# A helical minibinder on the surface of a UPF0102 protein

The binder covers a surface of the UPF0102 protein EubceDRAFT1_0447, from Clostridia, formed by a helix and nearby loops. Here a methionine and an isoleucine offer nonpolar footholds among arginines and aspartates.

Target sequence: MNKRKIGTDYEEQAARYLEEQGLRLLSRNYRCRIGEIDLVAFEPATKTVAFVEVKYRTDAEAGLPEEAVTEGKQRTICRVADHYRMRKHLGDDYSFRFDVIAIQGQSLRYYKNAFDYI

Starting minibinder, 94 residues: NVRRQIRVVERFIREGERLVKEADREARERFARAVRRALRRAGLRGLAGAIEDGDFDPENESEEEFAEDVRMDFELAIYILKRDLRKLRRRARQ

A model of the two together, with the target as the first chain:
Amino acid sequence: MNKRKIGTDYEEQAARYLEEQGLRLLSRNYRCRIGEIDLVAFEPATKTVAFVEVKYRTDAEAGLPEEAVTEGKQRTICRVADHYRMRKHLGDDYSFRFDVIAIQGQSLRYYKNAFDYI
Amino acid sequence: NVRRQIRVVERFIREGERLVKEADREARERFARAVRRALRRAGLRGLAGAIEDGDFDPENESEEEFAEDVRMDFELAIYILKRDLRKLRRRARQ
Repeated sequence: MNKRKIGTDYEEQAARYLEEQGLRLLSRNYRCRIGEIDLVAFEPATKTVAFVEVKYRTDAEAGLPEEAVTEGKQRTICRVADHYRMRKHLGDDYSFRFDVIAIQGQSLRYYKNAFDYI
Repeated sequence: NVRRQIRVVERFIREGERLVKEADREARERFARAVRRALRRAGLRGLAGAIEDGDFDPENESEEEFAEDVRMDFELAIYILKRDLRKLRRRARQ
């Protein structure tokens, strides 16, 4: 079983969920030298760009899918988000936030504003 | 005070924009270290922590790839400084 293919399936599920919630996908698997962001989505209602981390568990023994994103990962995501904002010329007329989607089995939870910019 | 913080950030934006044109890796690395130190002394530790330097990915790259990475880090630092300068200026008016 290819872990990369499994992760892509969960990311696709998260992307569809975001669209069902009224967000528009701007980017999938945004990468730069600093790291990567799983999904970047736009919420028109609030003029907000969301940088979304997708967490999943592939076995059933695990505890809670809402495990906090580590501080190190949060900093990486924030720097990649800075790179995205620079490259896309996004200014102060947009709001920005960091979200988490946690998936276990068929259960999906969406945490808006899961962590602050650091 | 916030006016001093603004002057520090403005100075480094100007210097950074001058230096990025020279494509000098060592100057960029020295600039990044100097910016972080000055920001910490001015009480802008959060901003200092957001500034990247060219040390975190040093090996296993061609000379051209490394030079491009340092240039990107430098440009990102300038971007972050400019964004936070706008926030500082708004605070100074309050």

The binder's fourth helix lies across this surface, reaching from target Arg33 and Ile34, past target Asp82 and Met86, to target Asp92. Residues belong to the binder unless assigned to the target, and each variant is compared with the parent sequence, the best design up to that point. All structures and binding effects are computed estimates that await testing by experiment.

## Position 79 and the helix that carries it

The first edit, Y79F, removes the hydroxyl from a tyrosine that rests against target Arg85 and Met86. It is predicted to be neutral, and the parent sequence stands. Phe79 keeps both contacts, suggesting that the hydroxyl contributes little.

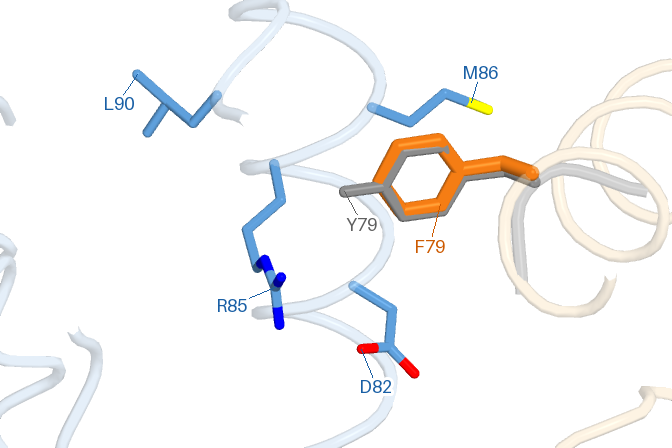
Y79F is shown with the old side chain in gray, the new one in orange, and target Asp82, Arg85, Met86 and Leu90 in blue. These views use one predicted model apiece and draw its polar contacts as dashes; the text goes by what most predictions agree on, which may be fewer bonds.

Y79N exchanges the same ring for a short amide. This is predicted to be strongly deleterious, and no reliable binding pose emerges. Asparagine is probably too small and polar to cover target Met86 and the aliphatic stem of target Arg85.

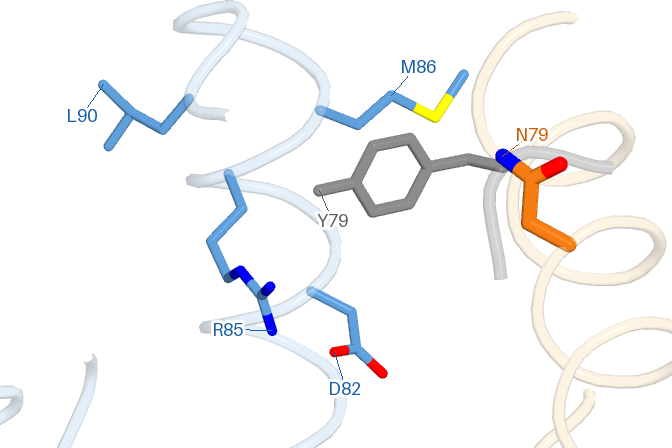
Y79N is shown beside target Asp82, Arg85 and Met86.

E63P+Y79F pairs the phenylalanine with a proline in place of Glu63, which has no stable target contact. The pair is predicted to be very harmful, leaving the binder's placement uncertain. Since Y79F alone is neutral, suspicion falls on proline, which lacks a backbone amide hydrogen and may distort the fourth helix.

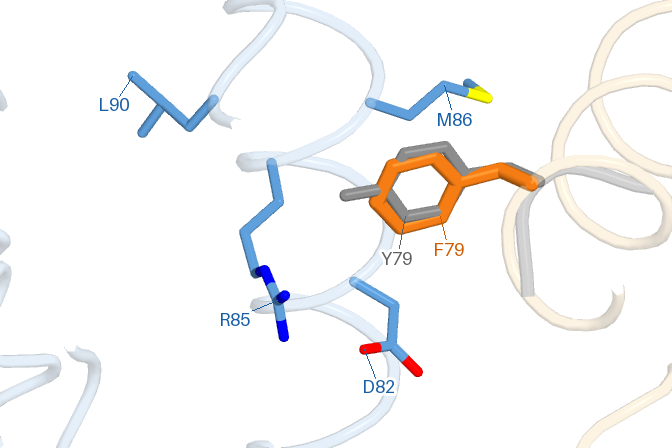
The Y79F edit of this pair appears with target Arg85 and Met86.

A77S+Y79F instead combines the phenylalanine with a hydroxyl added at Ala77, another residue without a steady target partner. Predicted to be beneficial, this variant becomes the parent sequence. Phe79 touches target Asp82 as well as Arg85 and Met86, while binder Arg83 shifts its packing from target Arg85 to target Tyr117. Ser77 makes no lasting contact, so it may act indirectly, alone or with Phe79, by adjusting how the helix sits.

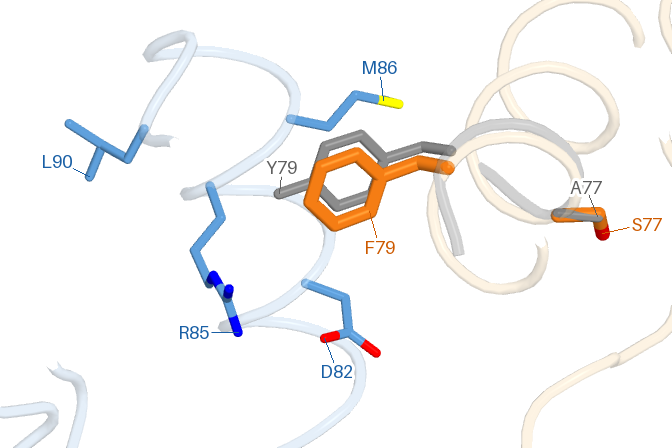
A77S+Y79F is shown with target Asp82, Arg85 and Met86.

## The stretch facing target Arg33 and Met86

L76F enlarges a leucine nestled against target Asp82, His83 and Met86. The edit is predicted to be severely deleterious, and the complex loses its defined arrangement. A rigid ring may not fit the space that leucine occupies.

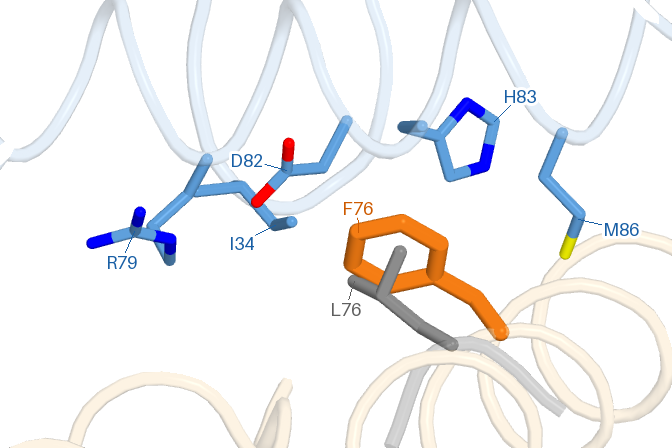
L76F is shown among target Ile34, Asp82, His83 and Met86.

In D69N+F74Y, an amide replaces the aspartate that lies against target Arg33 and forms a salt bridge with it, while Phe74, which has no steady target contact, gains a hydroxyl. Together the edits are predicted to be very harmful, with no dependable pose. Loss of the charge pair is a plausible cause, although neither edit is tested alone.

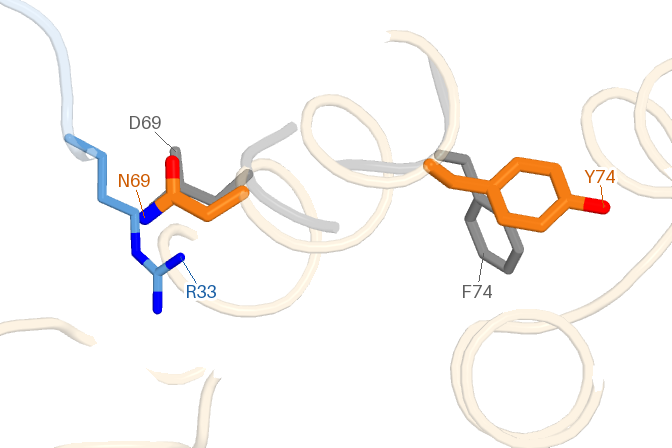
D69N+F74Y appears with target Arg33.

Glu75 only grazes target Met86, and E75V makes it small and nonpolar. The substitution is predicted to be strongly deleterious, and the binder cannot be placed with confidence. So slight a contact does not explain this, but valine's low helix propensity or the loss of negative charge near an arginine-rich surface might.

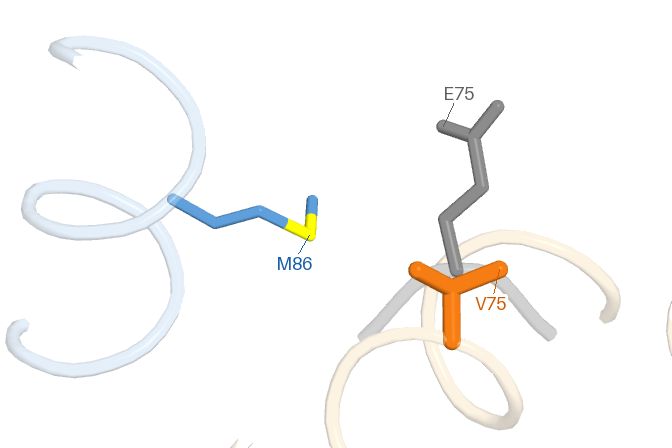
E75V is shown beside target Met86.

D73Y puts an aromatic ring in place of another aspartate that pairs with target Arg33. It is predicted to be helpful and is carried forward. Tyr73 makes no persistent target contact in this model, so the contacts leave the gain unexplained. The salt bridge from this position appears dispensable.

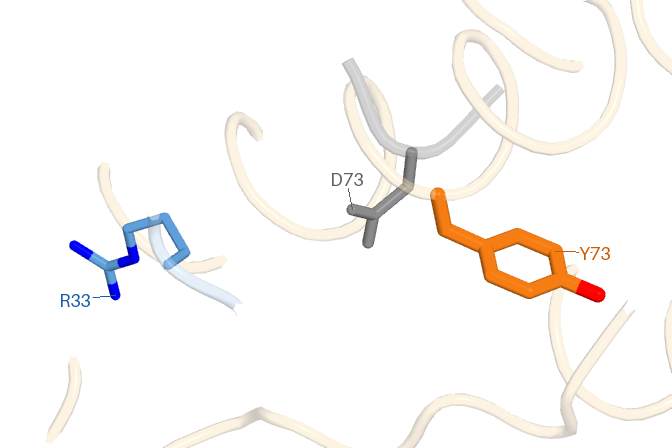
D73Y is shown beside target Arg33.

E75V returns in the parent sequence carrying Tyr73, where Glu75 still just brushes target Met86. Again it is predicted to be very harmful and yields no reliable pose. The penalty thus seems independent of whether position 73 holds aspartate or tyrosine.

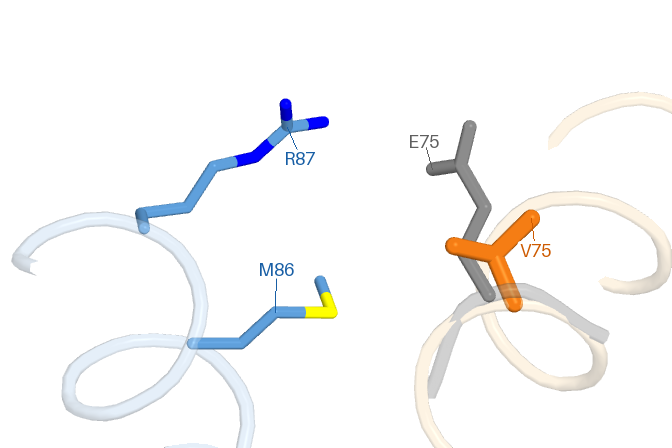
E75V, laid onto the earlier design's pose, appears with target Met86 and Arg87.

## Along the target helix

F79I replaces the ring lying on target Arg85 and Met86 with a branched aliphatic group. This edit is predicted to be strongly deleterious, leaving the binding mode unresolved. Given that tyrosine and phenylalanine are tolerated and asparagine is not, the site seems to need a broad aromatic face more than hydrophobicity alone.

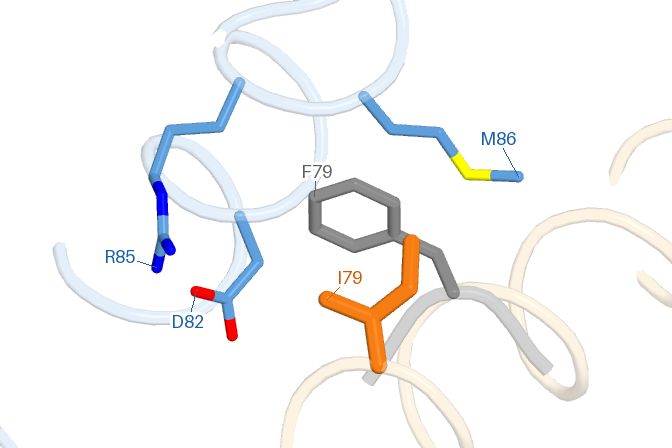
F79I is shown with target Asp82, Arg85 and Met86.

R83H shortens an arginine that forms a salt bridge with target Asp82 and both touches and hydrogen-bonds to target Tyr117, though it sits near the like charge of target Arg85. The change is predicted to be highly harmful. His83 leans on target Arg85 and hydrogen-bonds to it, and Tyr73 meets target Ile34. These contacts apparently cannot make up for arginine's reach and charge.

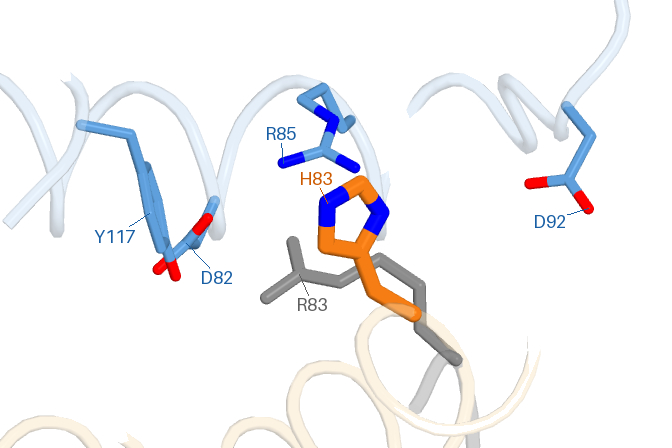
R83H is shown among target Asp82, Arg85, Asp92 and Tyr117.

E75I places a larger hydrophobic residue where glutamate skims target Met86. Like valine, isoleucine is predicted to be severely deleterious, and no clear pose results. Both remove the charge and branch at the beta carbon, so the two explanations remain entangled.

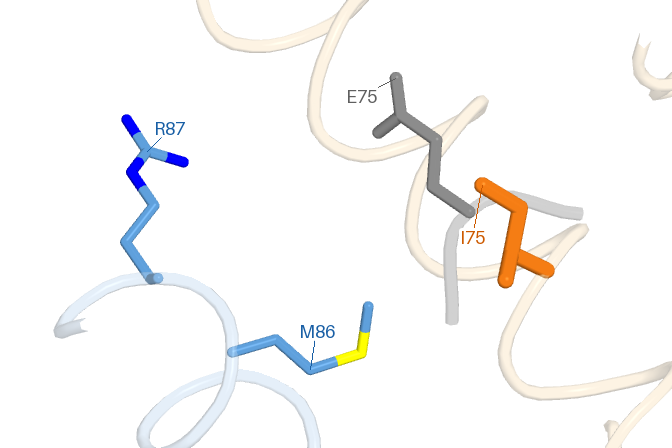
E75I appears beside target Met86 and Arg87.

A50G+I80Y alters Ala50, a third-helix residue in faint contact with target Arg79 and Tyr117, and Ile80, which rests on target Asp82. The combination is predicted to be very harmful. Gly50 has no steady contact, whereas Tyr80 keeps its packing on target Asp82 and adds a hydrogen bond to it. Glycine may loosen its helix, or tyrosine may crowd the interface despite the extra bond.

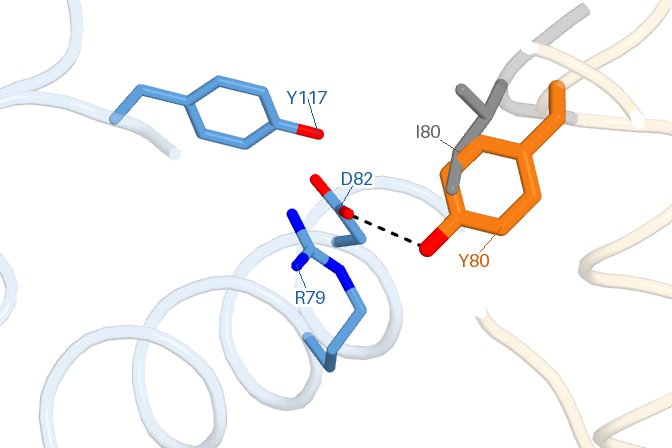
I80Y is shown with target Arg79, Asp82 and Tyr117.

## The target's Arg33 loop and the binder's scaffold

M72S trims a methionine that spans target Arg33, Ile34 and His83. It is predicted to be harmless but brings no gain, so Met72 stays. Ser72 retains none of these contacts, which suggests that they contribute less than their extent implies.

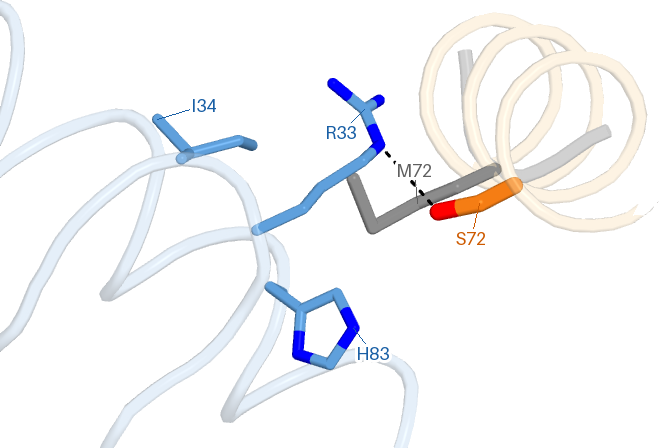
M72S is shown with target Arg33, Ile34 and His83.

D69V+I80Y removes the carboxylate paired with target Arg33 and again enlarges the isoleucine on target Asp82. This variant is predicted to be strongly deleterious and has no trustworthy pose. Each position has now changed in two unfavorable pairs, but never alone, so either or both could be responsible.

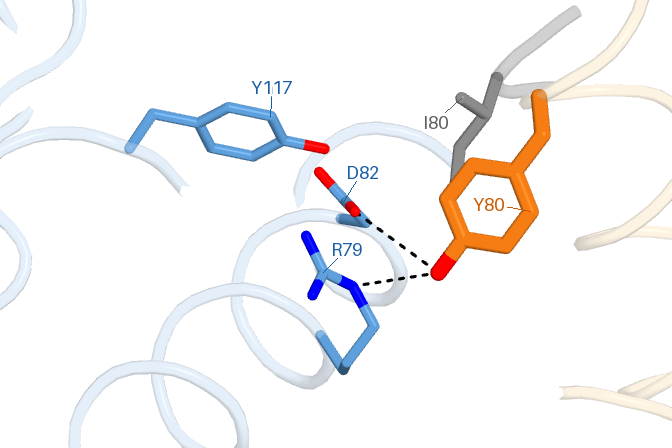
The I80Y edit of this pair appears with target Arg79, Asp82 and Tyr117.

F56Q puts a polar amide in place of a loop phenylalanine with no steady target contact. The edit is predicted to be harmful, though less so than the preceding pair. Gln56 does not engage the target either, so the ring may serve to support the binder's own loop.

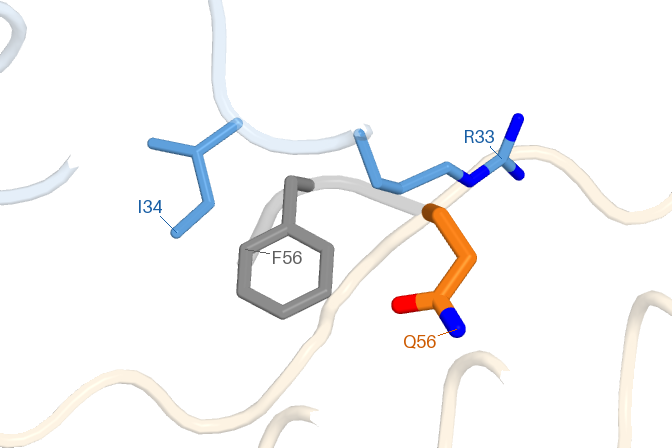
F56Q is shown with target Arg33 and Ile34.

R28F, in the second helix, swaps an arginine that lies away from the target for an aromatic residue. It is predicted to be beneficial and enters the parent sequence. Phe28 also stays clear of the target, yet Tyr73 now rests against target Arg33 and Ile34, and Asp55 gains a backbone hydrogen bond with target Arg33. Altered packing within the binder may position these residues better.

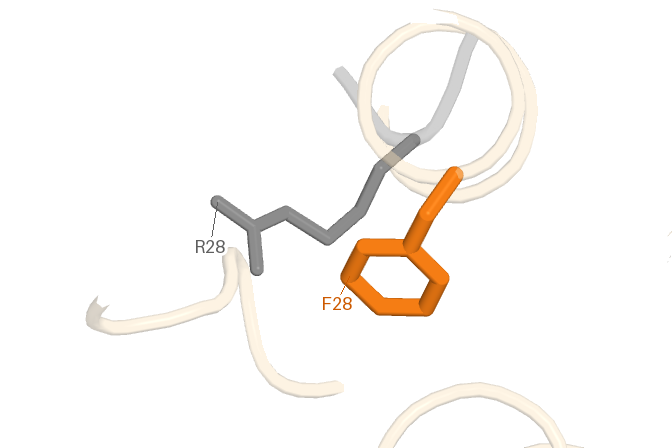
R28F is shown with no target residue near enough to be drawn.

F56Y+F66L adds a hydroxyl to Phe56, now lightly touching target Arg33, and shrinks Phe66, which lacks a stable target contact. The pair is predicted to be neutral and is not retained. Tyr56 keeps the light touch and Leu66 gains no contact, consistent with an aromatic ring sufficing at position 56.

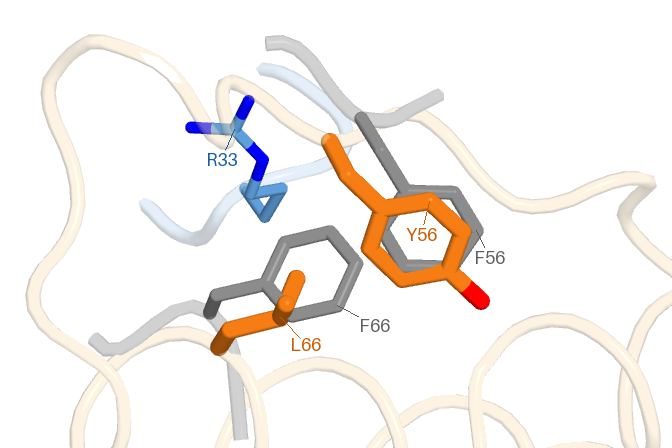
F56Y+F66L appears with target Arg33.

## The interface as a whole

The best design carries R28F+D73Y+A77S+Y79F. It has a confidently modelled interface and is predicted to bind far better than the starting design.

Final sequence: NVRRQIRVVERFIREGERLVKEADREAFERFARAVRRALRRAGLRGLAGAIEDGDFDPENESEEEFAEDVRMYFELSIFILKRDLRKLRRRARQ

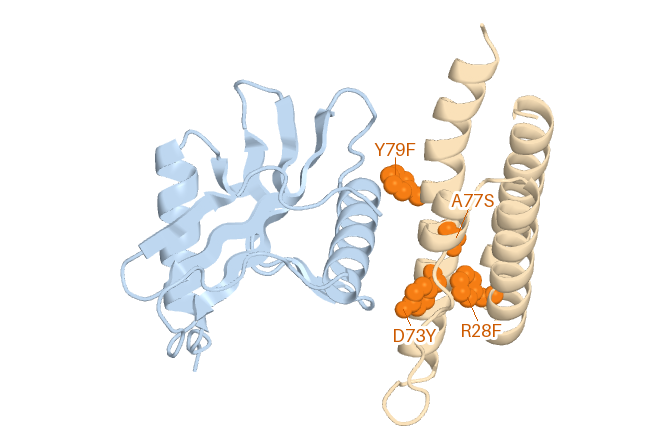
The final complex is shown with the target in pale blue, the binder in pale orange, and the side chains that differ from the start as orange spheres.

Against the target helix, the predictions favor leucine at binder position 76, an aromatic ring at 79, and arginine at 83 to link target Asp82 and Tyr117. They also favor Glu75, which in the final model touches target Met86 and forms a salt bridge with target Arg87. Asp69 and Ile80 appear worth keeping, although the evidence comes only from paired edits. At the edges, Glu61 pairs with target Arg33, and binder Arg86 and Arg90 with target Asp92, but no variant tests these contacts.

Beyond this core, the predictions prefer Tyr73, Phe28, Ser77 alongside Phe79, and an aromatic residue at 56, while position 72 accepts serine despite the lost packing. They disfavor a bulky ring at 76, asparagine or isoleucine at 79, histidine at 83, beta-branched hydrophobic residues at 75 and, most likely, proline at 63 in the binding helix.